Substitutions in a minibinder against an ACT domain-containing protein

The target is an ACT domain-containing protein from an unclassified Phenylobacterium.

Target sequence: MADGVLPPAGPARRTFLIEAHPRGDAVLRVLGPFAVQGADIVTIESEQTPARTSIRIEAAGLDAGVAQQLARRLRALPVVIGVGLGWRALA

Starting binder sequence: MLDIIDEDGRRFEATPISPSSPFRYVARPVATGREFYAQVLRRGPRRIDVEVFAVDNLEAFINR

In silico complex, binder last:
């Protein structure tokens, strides 16, 4: 995540995909960094299996630098196994 | 094969990957650079809305 800025540089809707250990409080722990950032969360979806808690969060109005820092904070959480930081595009 | 263009005009070439992945495509910038991954949001009559992801620990998404 330290390489140059490839997502839209300015404020945009960003999607965070988080794979976490299957703890009952994984979603709560993941939401913390978004609250600290004051992020404008648009959607939260989660799925719990015996192996994983899989979480999708969309947040509006994040510039690329803020989004990348937030992804790093998420990856640093002990409960988090992997993070995807996404932006919308056209094909 | 998909050609992806983001809001900043950056171009990516997207090729399909295994259906066992939550990502449908590997998206490579036309210029040299790191690999990204893409999901389809919506297929429209004239365009496909996608999301392009920078992924840390791809194995976590494949082996879940």
């Amino acid at each position: 995540m330290a390489d140059g800025v490839l997502p839209p540089a300015g404020p945009a809707r960003r999607t965070f995909l988080i794979e976490a250990h299957p703890r009952g409080d994984a979603v709560l722990r993941v939401l913390g960094p978004f609250a600290v950032q004051g992020a404008d969360i648009v959607t939260i979806e989660s799925e719990q299996t015996p192996a994983r808690t899989s979480i999708r969060i969309e947040a509006a109005g994040l510039d690329a630098g803020v989004a990348q820092q937030l992804a790093r904070r998420l990856r640093a959480l002990p409960v988090v196994i992997g993070v995807g930081l996404g932006w919308r595009a056209l094909a | 094969m998909l050609d992806i263009i983001d809001e900043d005009g950056r171009r990516f070439e997207a090729t399909p990957i295994s259906p066992s992945s939550p990502f449908r495509y590997v998206a490579r910038p036309v210029a040299t650079g790191r690999e990204f991954y893409a999901q389809v949001l919506r297929r429209g009559p004239r365009r496909i809305d996608v999301e392009v992801f920078a992924v840390d620990n791809l194995e976590a998404f494949i082996n879940r």

Every structure here, and every gain, loss or neutral effect, is a computational estimate rather than a measurement.

Step 1. Should V52I be adopted, the target is predicted to be held about as tightly as by the starting binder. Binder V52, in the fifth strand, pairs its backbone with that of target W87 and rests against this residue. Isoleucine, also β-branched and suited to a strand, keeps both interactions and reaches target A89, to no evident benefit. The starting binder remains the parent sequence, the best design so far and the one on which the next substitution is made.

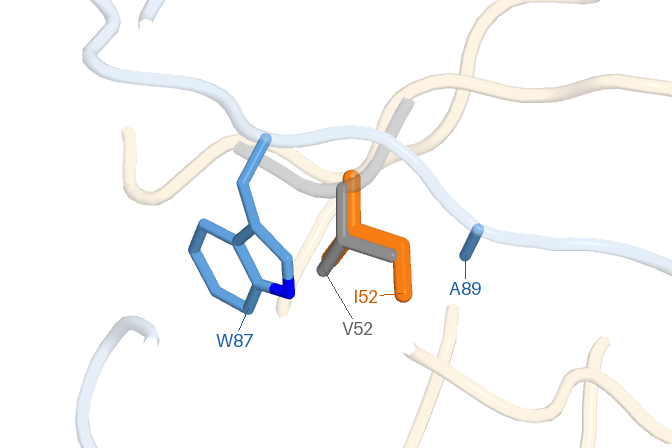
V52I beside target W87 and A89, with the old side chain in gray, the new one in orange and target residues in blue. In every panel, a dashed line is a polar contact in that particular model; the discussion ignores those that don't recur across predictions.

Step 2. Modeling suggests that, upon N63Q, the binder retains its affinity for the target. The backbone of N63, in the binder's helix, forms a hydrogen bond with target R52. The longer glutamine only grazes R52, and the bond from the binder's A60 backbone to that arginine also disappears. These bonds seem to contribute little, and the parent sequence is unchanged.

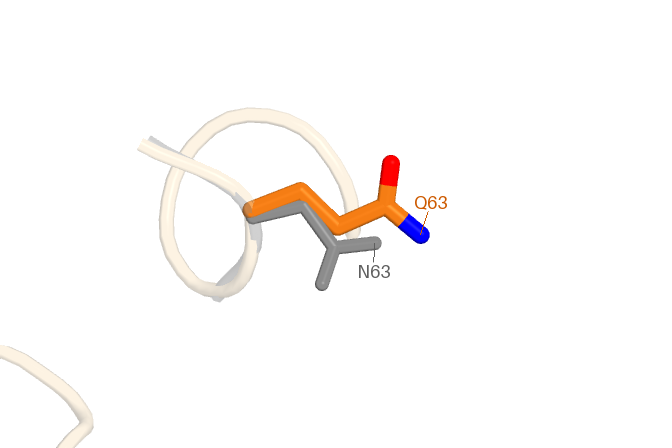
N63Q, with no target residue near enough to be drawn.

Step 3. The E51Q variant's predicted engagement with the target likely remains steady. In the fifth strand, binder E51 hydrogen-bonds to target T15 and forms salt bridges with target R56 and R88, but it also lies near the negative charge of target E58. Glutamine keeps the T15 bond, hydrogen-bonds to R56 and lies against target W87 and R88. Losing attraction and repulsion together may roughly balance out. E51 stays.

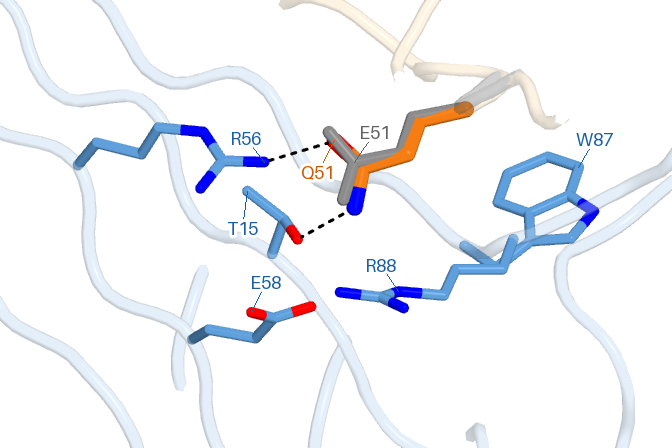
E51Q among target T15, R56, E58, W87 and R88.

Step 4. Should D6E be adopted, the target is expected to be held more weakly. Binder D6, in the first strand, only brushes target W87 and A89, and glutamate finds no lasting contact. Nearby, binder L2 leaves target A91, binder I5 loses its backbone pairing with target L90, and binder D8 leaves target P8. Since the charge is the same, the extra length probably unsettles this end of the binder. The substitution is dropped.

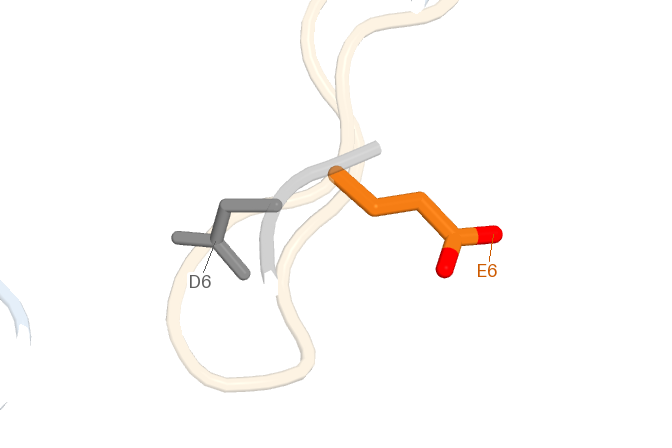
D6E, with the old binder laid onto the new pose and no target residue close enough to show.

Step 5. Modeling suggests that, upon A14G, the binder gains a great deal of affinity. Neither alanine nor glycine at this second-strand position has a stable contact with the target, so direct contacts do not explain the gain. Elsewhere, binder Y37 replaces binder F23 against target L17, binder V55 and D56 settle against target G84 and G82 respectively, and binder D8 lets go of target P8 and A9. Removing a methyl group and freeing the backbone may let the binder seat itself better. A14G enters the parent sequence.

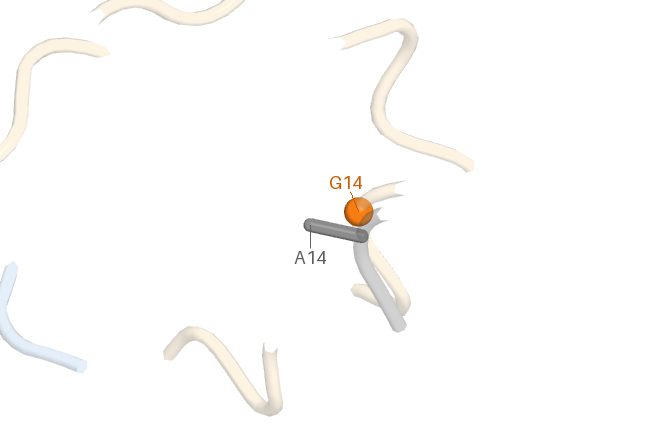
A14G, with the old binder superimposed on the new pose and no target residue within drawing range.

Step 6. The P29D variant's predicted engagement with the target likely intensifies. Position 29, in the binder's third strand, has no persistent target contact before or after. Binder R10 comes to rest on target W87, while binder V50 and D56 lose packing against target A89 and V83 respectively, shifts that offer no clear explanation. Proline lacks a backbone amide hydrogen and often distorts strands, so replacing it may help the binder's own sheet. The parent sequence now carries A14G+P29D.

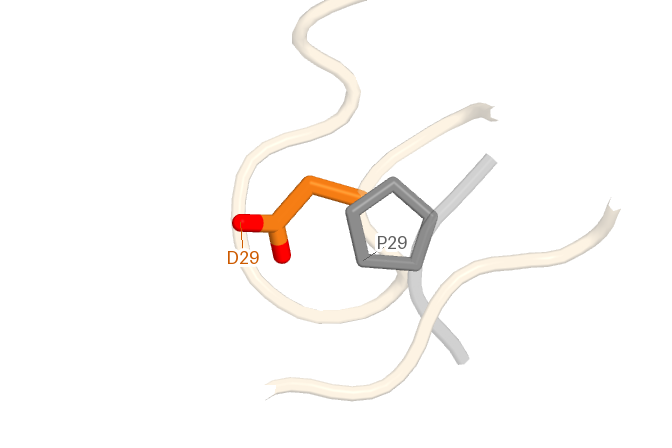
P29D, with no target residue close enough to appear.

Step 7. Should D56Q be adopted, the target is predicted to be held more weakly. From the loop after the fifth strand, binder D56 forms a salt bridge with target R75, touches target G82 and hydrogen-bonds to the backbone of target V83 through both its backbone and its side chain. Glutamine keeps only the packing against R75. New bonds from binder R10 and R34 to the target's N-terminal stretch apparently cannot make up for a short, charged side chain here. The parent sequence keeps D56.

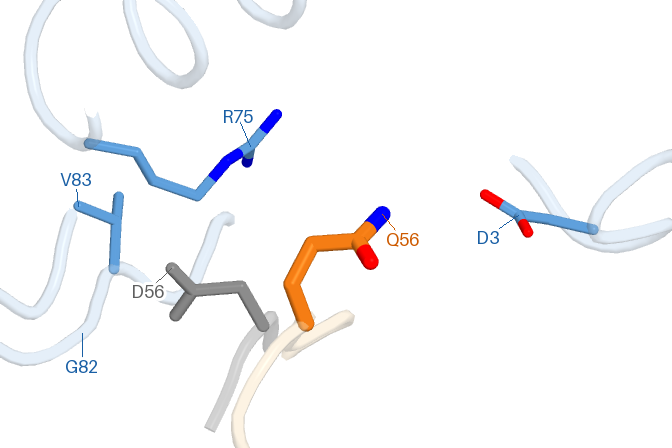
D56Q with target D3, R75, G82 and V83.

Step 8. Modeling suggests that, upon I48V, the binder keeps about the same affinity. Binder I48, early in the fifth strand, pairs its backbone with target A91 and packs against it, and the smaller valine does both as well. Isoleucine's extra carbon thus appears dispensable. Added contacts with target V5 and P8 bring no clear advantage, and I48 stays.

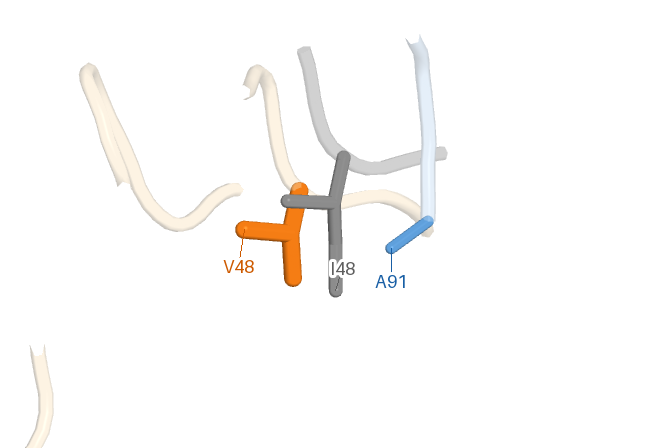
I48V next to target A91.

Step 9. The N57L variant's modeled engagement with the target likely holds steady. Binder N57, a loop residue, donates a hydrogen bond to the backbone of target I81. Leucine's side chain cannot do so and only skims I81, while binder D56 regains its packing against target V83. Either the bond matters little or that packing offsets its loss. N57L is not carried forward.

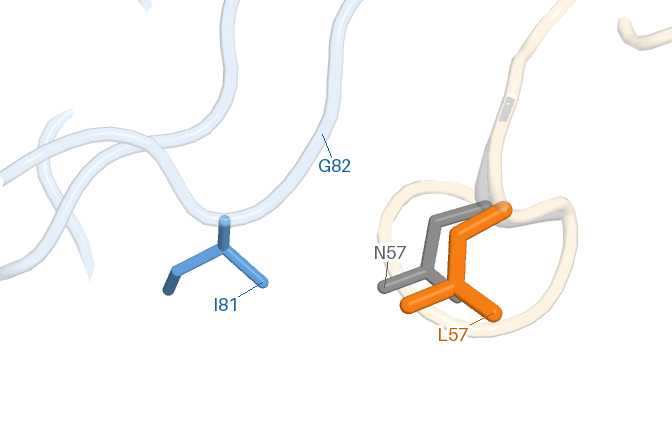
N57L near target I81 and G82.

Step 10. Should F53L be adopted, a weaker hold on the target is expected. Binder F53 extends from the fifth strand across target T15, L17, G84, L85 and G86. Because glycines have no side chain, they leave an open patch of sheet that suits a flat aromatic ring. Leucine keeps most of these contacts but no longer reaches T15, which suggests that size and shape matter here as well as hydrophobicity. F53 is retained.

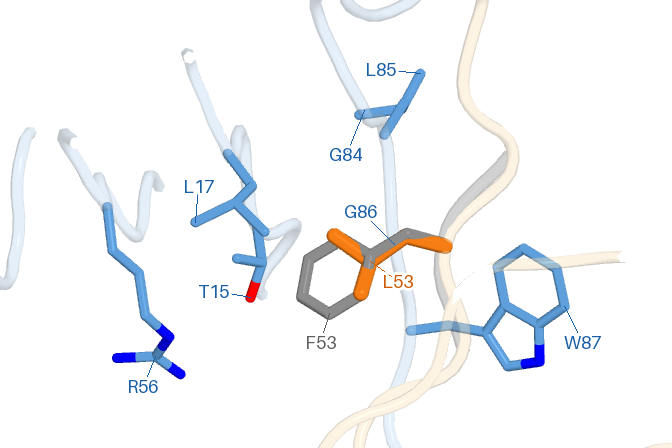
F53L with target T15, L17, R56 and the stretch from G84 to W87.

Step 11. Modeling suggests that R47K leaves the binder's affinity about where it was. Binder R47, in the loop before the fifth strand, leans on target L90, and lysine does likewise. Both offer a long aliphatic stem, probably all that this leucine needs. Extra contacts with target V5 and P8 again make no evident difference, and the parent sequence stands.

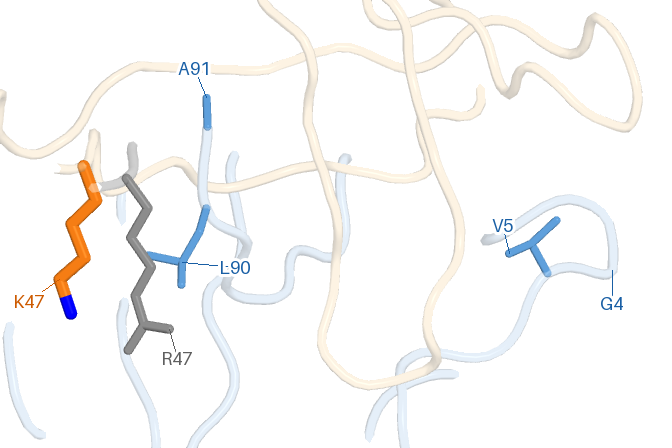
R47K alongside target G4, V5, L90 and A91.

Step 12. The A60K variant's predicted engagement with the target likely fades. Binder A60, in the helix, touches target I81 and hydrogen-bonds through its backbone to target R52, and lysine preserves both interactions. Binder N57 loses its bond to I81, but step 9 tolerates that loss, so the contacts alone do not explain the result. A long, positive side chain may be unwelcome so near R52. A60 stays.

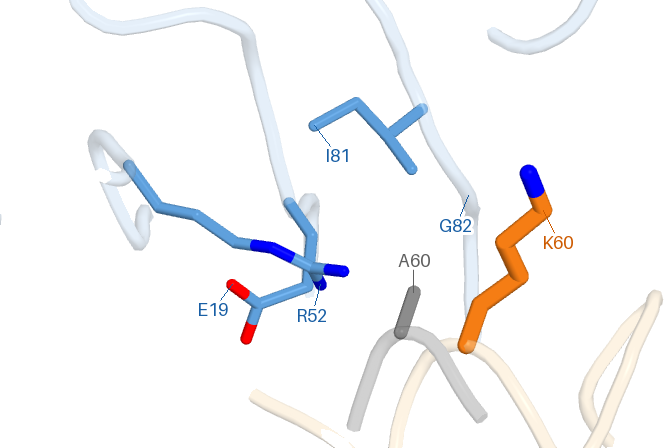
A60K amid target E19, R52, I81 and G82.

Step 13. Should I48L be adopted, the target is predicted to be held about equally tightly. Leucine keeps the backbone pairing with target A91 but gives up isoleucine's packing against it, which neighboring binder R47 takes over. Together with step 8, this suggests that the exact aliphatic shape at binder position 48 matters little while the backbone stays paired. The parent sequence is unchanged.

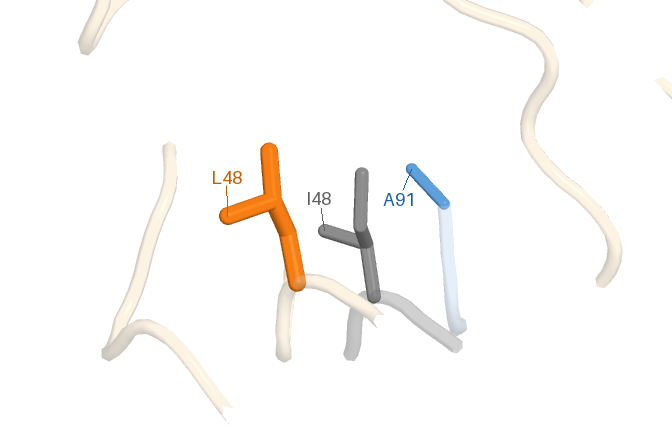
I48L beside target A91.

Step 14. Modeling suggests that, upon R10N, the binder retains its affinity. In the parent sequence, R10 of the second strand lies against target W87, whereas the shorter, neutral asparagine has no regular partner on the target. This packing, which appears in step 6, is therefore unlikely to be the main source of that step's gain. R10N is set aside.

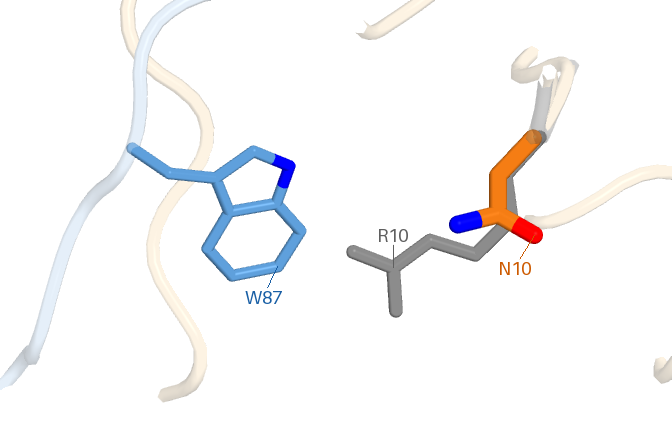
R10N with target W87.

Step 15. The E51N variant's computed engagement with the target likely remains steady. Asparagine gives up glutamate's hydrogen bond to target T15 and its salt bridges with target R56 and R88, making only glancing contact there. Binder Q39 now hydrogen-bonds to R56, and binder R10 to the backbone of target G4, which may compensate. As in step 3, the negative charge seems optional, but removing it gains nothing and E51 stays.

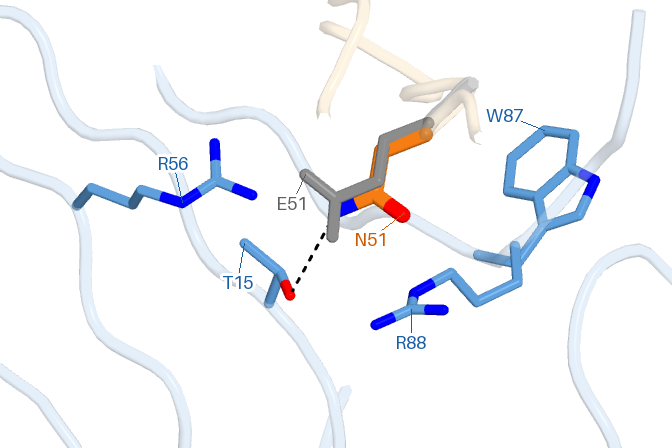
E51N among target T15, R56, W87 and R88.

Step 16. Should L41I be adopted, the target is expected to be held about as tightly as before. Binder L41, in the fourth strand, rests against target R88, and its isomer isoleucine does the same, so the position of the branch seems unimportant. Further contacts with target V5, L6 and P8 yield no clear benefit. The parent sequence keeps L41.

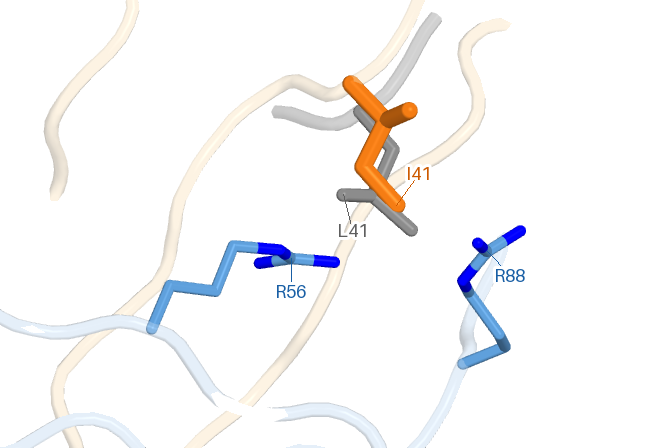
L41I near target R56 and R88.

The best design overall is A14G+P29D, which has a confidently modeled interface and is predicted to bind far better than the starting binder.

Final binder sequence: MLDIIDEDGRRFEGTPISPSSPFRYVARDVATGREFYAQVLRRGPRRIDVEVFAVDNLEAFINR

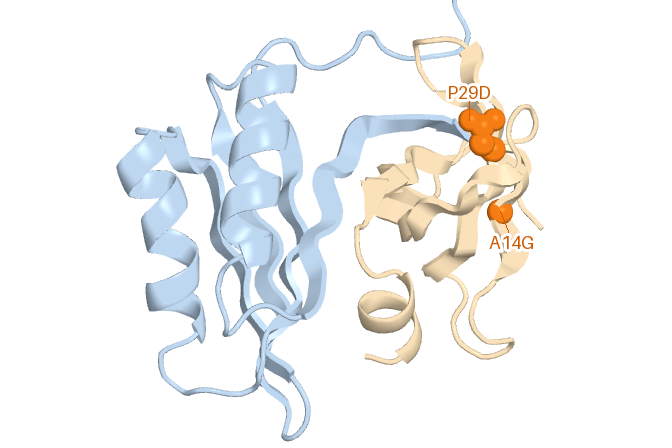
The whole final complex, with the target in pale blue, the binder in pale orange and the A14G and P29D substitutions as orange spheres.

The predictions favor a binder that extends the target's sheet. The backbones of binder I48, V50, V52, A54 and D56 pair with target A91, A89, W87, L85 and V83 respectively, and binder I5 pairs with target L90. Along this seam, the models prefer an aromatic ring at binder position 53, covering target T15, L17 and the glycine-rich patch, and a short acidic side chain at position 56, linking target R75 to the V83 backbone. Binder Y37 and F61 also cover target L17, and binder R64 forms a salt bridge with target E19, although no substitution tests them.

Away from the interface, the predictions favor glycine at binder position 14 and aspartate over proline at 29, presumably through their effects on the binder's fold and seating. They tolerate similar aliphatic residues at binder positions 41, 48 and 52, lysine at 47 and neutral amides at 51, and are largely indifferent to the substitutions tried at 10, 57 and 63. Extra contacts with the target's N-terminal stretch bring no consistent reward. The changes they disfavor in the binder are lengthening D6 to glutamate, trading the F53 ring for leucine, replacing D56 with glutamine, and putting lysine in place of the small A60 beside target R52.